Designing a minibinder against an actinomycete cold-shock protein

Our target is a cold-shock protein from Actinomycetes, or possibly one domain of it. Here is its sequence: MGERSSEPDRPRSRQATVAEFDPDTGAGAVLHDNGQREDFPGSAFGAGGLRLLRLGQRVRLDYDALGPCRVTLITLA

We start from a helical minibinder of 83 residues: HSGFSLEKFFRQNAEYAEENGMSGEELVNEIVEKYEQMGGPAKDYMDSYMKNDPDFQKFLEEAKSMSISEARAAFKKWLASKQ

The predicted pose of the binder on its target:
Amino acid sequence: MGERSSEPDRPRSRQATVAEFDPDTGAGAVLHDNGQREDFPGSAFGAGGLRLLRLGQRVRLDYDALGPCRVTLITLA
Amino acid sequence: HSGFSLEKFFRQNAEYAEENGMSGEELVNEIVEKYEQMGGPAKDYMDSYMKNDPDFQKFLEEAKSMSISEARAAFKKWLASKQ
Repeated sequence: MGERSSEPDRPRSRQATVAEFDPDTGAGAVLHDNGQREDFPGSAFGAGGLRLLRLGQRVRLDYDALGPCRVTLITLA
Repeated sequence: HSGFSLEKFFRQNAEYAEENGMSGEELVNEIVEKYEQMGGPAKDYMDSYMKNDPDFQKFLEEAKSMSISEARAAFKKWLASKQ
């Protein structure tokens, strides 16, 4: 699986704010700065190596051809 | 609604704070820090409370001197008063 997304409206990463998080599955949703809501699967959460997400956290979503594949914190002191 | 909920935001962060032995001041500081880093409609939604609602501003200031349990109860009371 070496193919990278070539779709112009699907960037490789985006910043967003955590709007929902289910600790049982790791799935959740973010609200993008342009107003778009986007769900992420538990696998994307798991790939980020975090123990949990808290609502209001600023995150980066990374994408592959299937959609969000990794969620990581944007930590600013 | 905007896809972002003040009730869920406060409740989940307060639950985390209680589980980790934080003070009301620490909880409020984290809420403010997360708010400051928000963008887009989440920020606009939170601005309506953080900047434009004197009663919510008063609640947050008072919560700094509360236990988490007290702050959670006070938040529920404040939220009920907005209905």

The site on the target combines strands and loops. It takes in T17 to E20, L31 to G35, the stretch from R51 to R58, and the tail from I74 to A77. All the structures and effects we discuss are computed predictions, not measurements, and real binding may differ.

In each round we make one or more substitutions in the parent sequence, meaning the best binder design so far, and compare the variant with it.

We begin with E30D. The binder's E30, in helix 2, forms a salt bridge with target R54. In the prediction, this variant looks like a better binder than the parent sequence, so we keep it. D30 makes the same bridge with a side chain one carbon shorter, which may give up less freedom on binding.

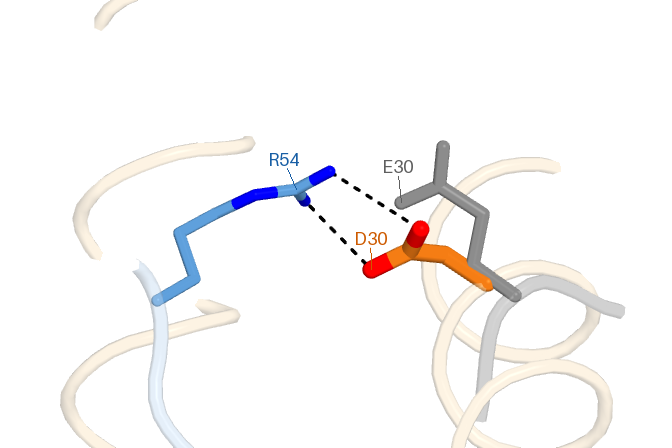
E30D beside target R54, with the old side chain gray, the new one orange and target residues blue. The close-ups each come from a single predicted structure, whose polar contacts are dashed; the discussion ignores those that don't recur across predictions.

Round two is G40Y, at a loop glycine that just grazes target D33. Were the binder to take this on, the expected result would be weaker binding, so G40 stays. Y40 only brushes target H32 and D33, although binder G39 gains a backbone hydrogen bond to target T17 and binder P41 gains packing against target L31. Perhaps the loop needs glycine's flexibility.

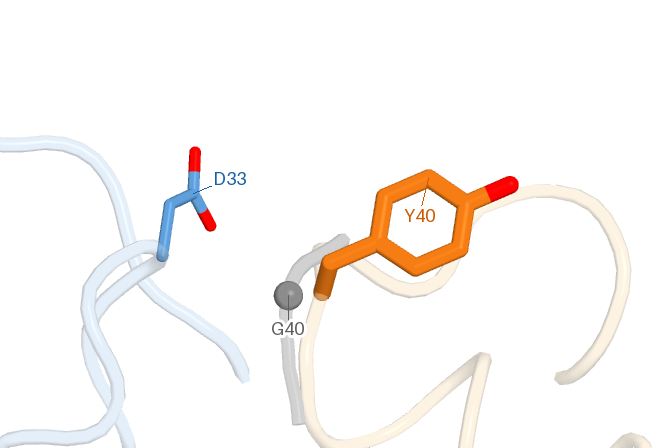
G40Y beside target D33.

Next comes F4S/Y16Q. The binder's F4, in a loop, rests on target T17, A19 and G56, while Y16, in helix 1, lies against target L52 and R54. Predicted engagement is greatly reduced, and we discard the pair. The variant cannot be placed reliably on the target. Losing two aromatic rings plausibly removes much of the packing, but we cannot divide the blame.

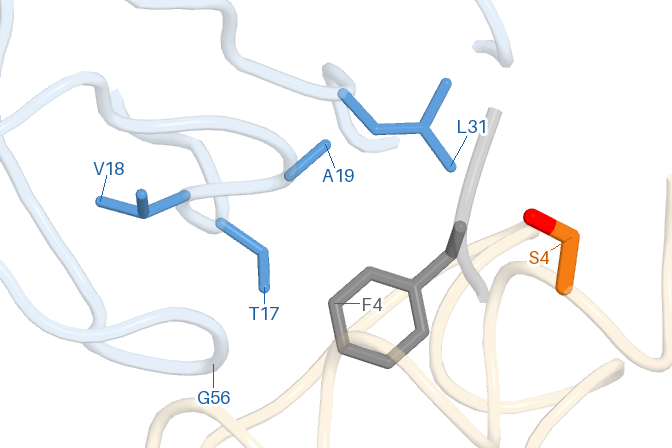
F4S laid onto the parent's pose, with target T17, V18, A19, L31 and G56.

Round four, F9V/Y16E, changes that tyrosine again, along with F9 in helix 1, which contacts target L55 and G56. Should the binder carry both, its affinity is predicted to fall steeply, so the parent stands. No dependable binding arrangement emerges. Valine may be too short to reach, and glutamate would be a poor replacement for a ring beside leucine.

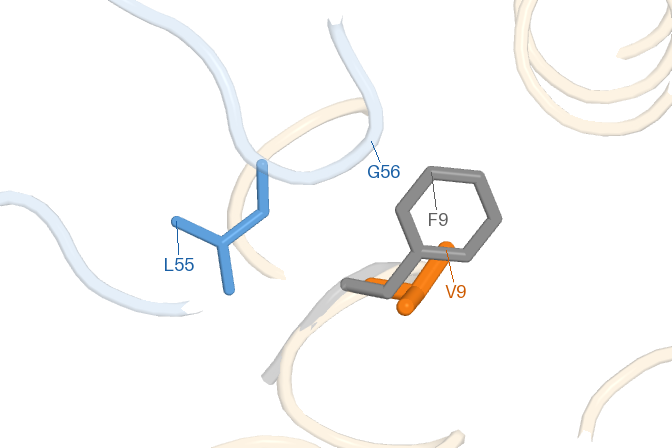
F9V laid onto the parent's pose, with target L55 and G56.

Now F9W alone enlarges the ring that meets target L55 and G56. The modelled variant looks like a worse binder and is dropped. W9 holds on to L55, but both it and binder K34 lose target G56. Binder M38 picks up G56, and binder Q12 gains a hydrogen bond to the target's L53 backbone. The bulkier ring seems to disturb a close fit.

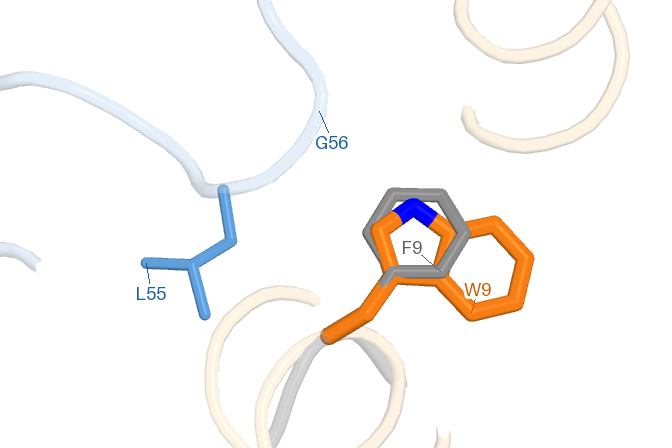
F9W beside target L55 and G56.

Round six is Q12S/K34Q. In helix 1, Q12 leans on target R54 and L55 and hydrogen-bonds to the L55 backbone. In helix 2, K34 meets target R54 and G56, bringing two positive charges together. With these substitutions we would expect essentially no change in binding, and the parent stays. S12 retains the hydrogen bond and L55 packing, Q34 sits against target G56 and Q57, and binder M38 reaches target T17. Relief from repulsion might offset the lost packing on R54.

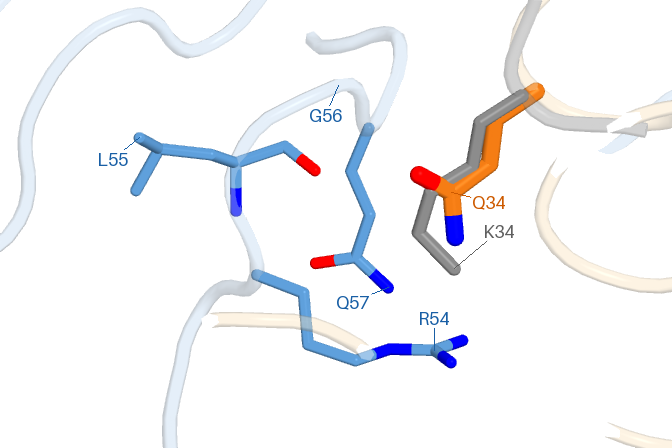
K34Q with target R54, L55, G56 and Q57.

With Y16D/M38H, we replace the tyrosine on target L52 and R54 and a loop methionine that skims target T17, G56 and R58. Computed engagement drops sharply, and neither substitution is kept. There is no trustworthy complex to inspect. Losing the tyrosine is again a suspect, though the histidine could contribute.

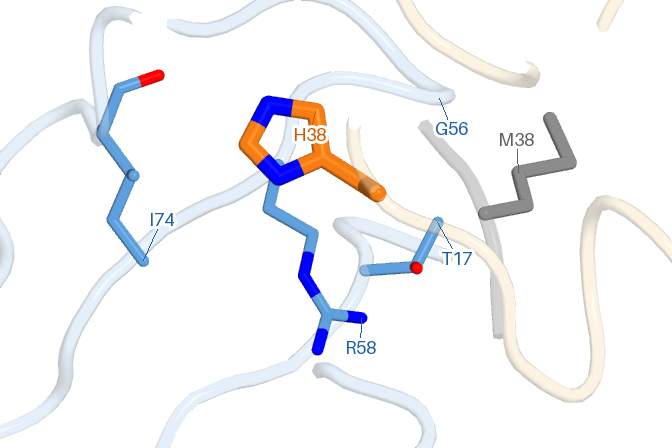
M38H laid onto the parent's pose, with target T17, G56, R58 and I74.

Round eight, Y16R/K34A, alters two neighbours of target R54, which also touch target L52 and G56 respectively. Should the binder carry them, its predicted affinity falls a long way, so we move on without them. R16 still reaches L52 but puts positive charge near R54, and A34 hardly reaches the target. Despite some new contacts elsewhere, binder N13 loses its hydrogen bond to the target's L55 backbone. Repulsion and lost contacts could both matter.

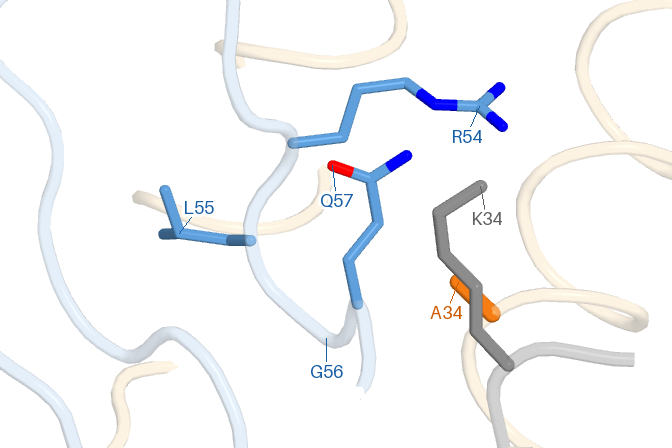
K34A with target R54, L55, G56 and Q57.

Then we have S2P/Q12S. The binder's S2, in the opening loop, lightly touches target R37, and Q12 sits on target R54 and L55, bonded to the latter's backbone. This variant looks better in the prediction and becomes the parent sequence. P2 merely grazes target L31, while S12 keeps the bond and packing at L55. These contacts do not explain the gain. Proline may stiffen the loop, but neither substitution is tested alone.

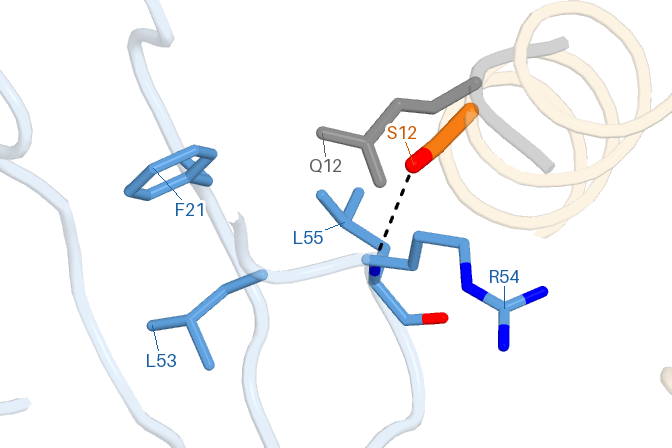
Q12S with target F21, L53, R54 and L55.

Round ten is F9M/K34L/W78F. The binder's F9 covers target L55 and G56, and K34 lies against target R54, G56 and Q57. W78, in the binder's helix 5, has no consistent target contact. Taking on all three is expected to improve binding, and we carry them forward. M9 contacts L55, L34 contacts G56 and Q57, and binder M38 gains G56. Leucine plausibly supplies packing without repelling R54, though we cannot separate its share from the others.

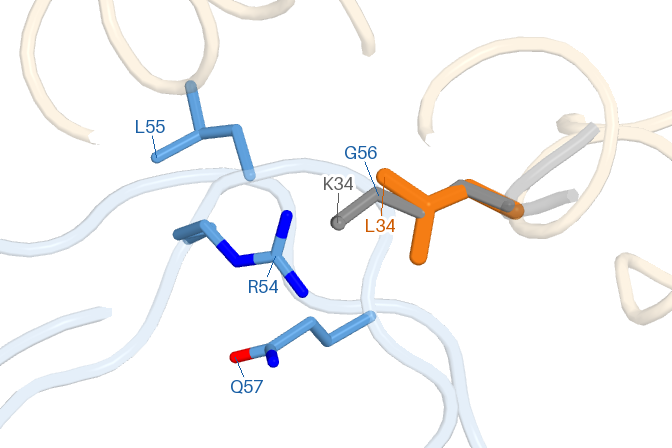
K34L with target R54, L55, G56 and Q57.

Next is K8E/S12E, both in helix 1. K8 forms a salt bridge with target E20, and S12 hydrogen-bonds to the target's L55 backbone. Modelled engagement is far below the parent's, so both are rejected. E8 loses the bridge and only brushes L55, while E12 rests against L55 without the hydrogen bond. Losing both polar interactions while adding negative charge near E20 is the likely cost.

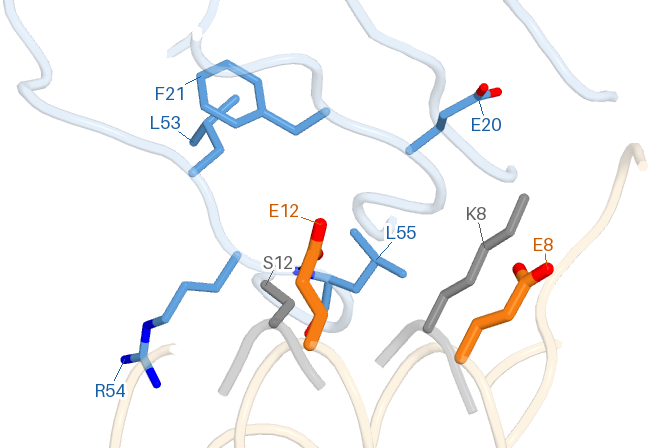
K8E/S12E with target E20, F21, L53, R54 and L55.

Round twelve brings F4N/N13I/D30E. The binder's F4 covers target T17, A19 and G56. Its N13, in helix 1, hydrogen-bonds to target R54 and the L55 backbone, and its D30 pairs with R54. Should the binder carry this trio, its computed affinity plunges, and the parent remains. The prediction settles on no reliable placement. Asparagine lacks the ring, isoleucine lacks the polar group, and glutamate reverses round one, so each could hurt.

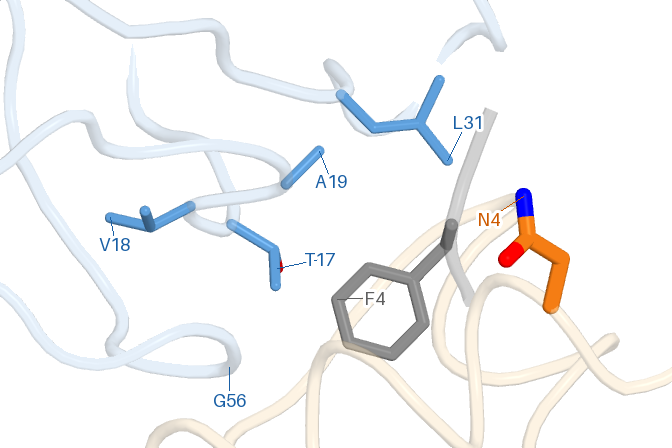
F4N laid onto the parent's pose, with target T17, V18, A19, L31 and G56.

In N13V/D30N/L34F, we change those same two partners of target R54, plus the leucine against target G56 and Q57. The variant looks like a far worse binder in the prediction and is set aside. Its position on the target is uncertain. Valine's side chain cannot hydrogen-bond, asparagine cannot form a salt bridge, and phenylalanine might crowd the surface; any of these may be responsible.

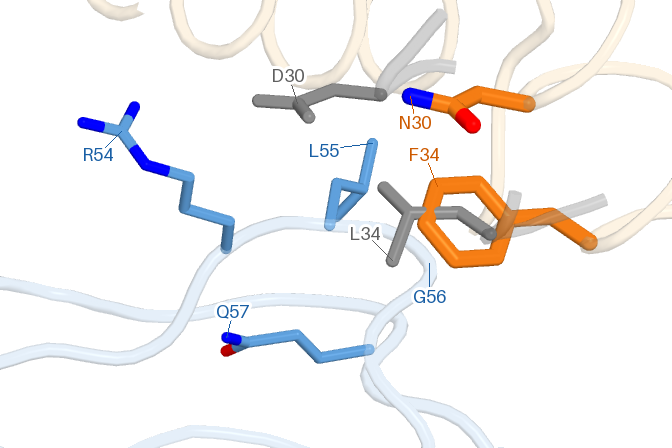
D30N/L34F with target R54, L55, G56 and Q57.

Round fourteen is Q37W/R72Q. The binder's Q37, in helix 2, scarcely reaches target R58, and its R72, in helix 5, makes no lasting target contact. Were the binder to adopt both, we would expect stronger binding, and this becomes our parent sequence. W37 settles against target I74 and T75, binder E33 gains target L76, and Q72 still has no steady contact. New packing on the target's tail is a plausible explanation, although Q37W is not tested alone.

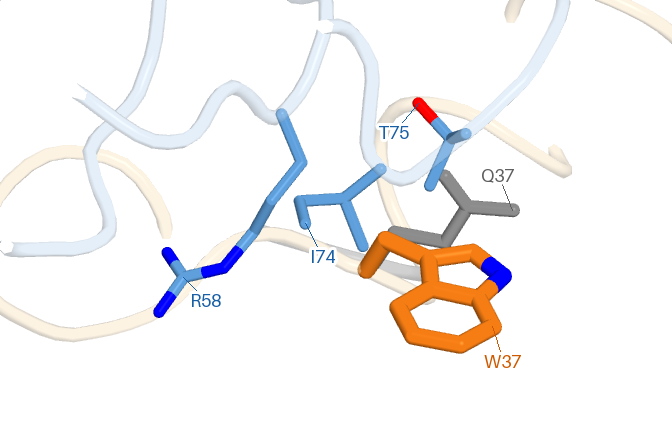
Q37W with target R58, I74 and T75.

Now consider S12T/Y16E. The serine bonds to the target's L55 backbone, and the tyrosine lies on target L52 and R54. Predicted engagement is reduced, so we keep the parent. T12 loses the bond and only skims L55, and E16 barely reaches L52. Binder E33 and P41 also lose their packing on target L76 and N34 respectively. A looser hold by helix 1 may spread across the interface.

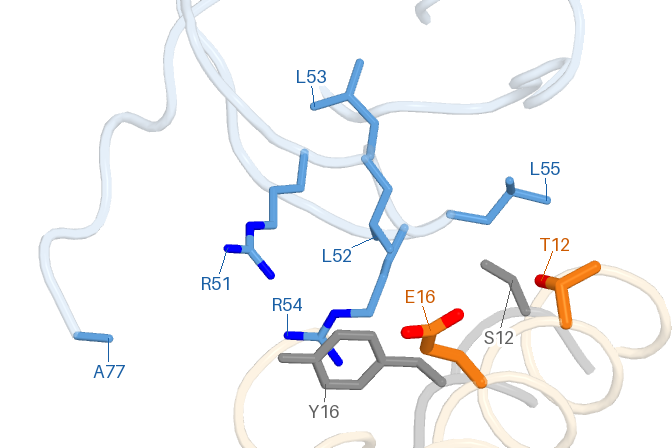
S12T/Y16E with target R51, L52, L53, R54, L55 and A77.

Round sixteen is D30E/L34M. The binder's D30 bridges to target R54, its L34 meets target G56 and Q57, and both touch target L76. Should the binder carry this pair, its affinity is expected to fall sharply, and we leave it behind. E30 keeps the bridge and M34 contacts R54, G56 and Q57, but neither retains L76, and binder P41 loses target N34. Apparently, conserving charge and hydrophobicity is not enough when the shapes change.

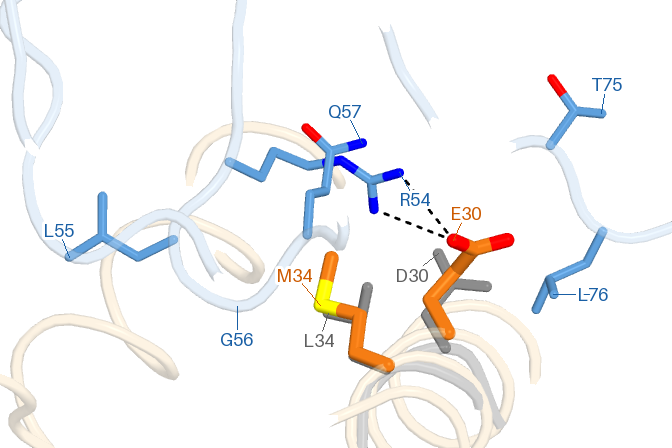
D30E/L34M with target R54, L55, G56, Q57, T75 and L76.

The best design is therefore the one from round fourteen. It carries S2P/F9M/Q12S/E30D/K34L/Q37W/R72Q/W78F and is predicted to bind far better than the start, with a confidently modelled interface. Its sequence is: HPGFSLEKMFRSNAEYAEENGMSGEELVNDIVELYEWMGGPAKDYMDSYMKNDPDFQKFLEEAKSMSISEAQAAFKKFLASKQ

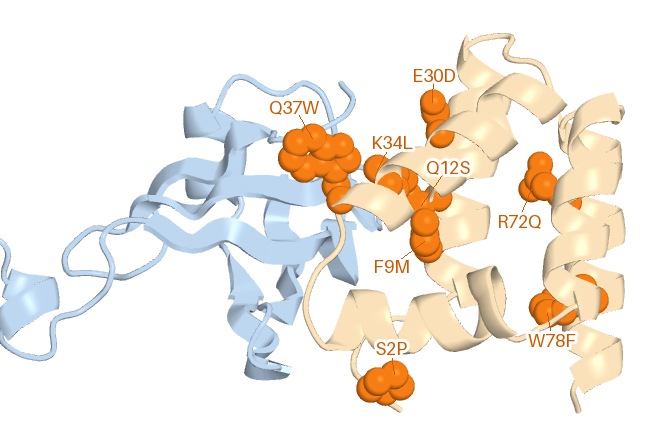
The whole final complex, with the target pale blue, the binder pale orange and side chains that differ from the start as orange spheres.

So what does this target want? The predictions favor a binder that surrounds target R54, L55 and G56. On the binder, that means a short acid at 30, asparagine at 13, a hydrogen-bond partner for the target backbone, such as serine, at 12, and tyrosine at 16. Methionine or phenylalanine suits position 9, and uncharged leucine suits 34. Around this core, they favor phenylalanine at 4 against target T17 and A19, lysine at 8 opposite target E20, and tryptophan at 37 on the target's tail.

They disfavor tryptophan at binder position 9, tyrosine at 40 and the longer acid at 30, each compared in isolation. The remaining preferences rest on combined substitutions and are less certain, but they point away from polar or charged replacements for the rings at 4 and 16, acids at 8 and 12, and hydrophobic side chains at 13.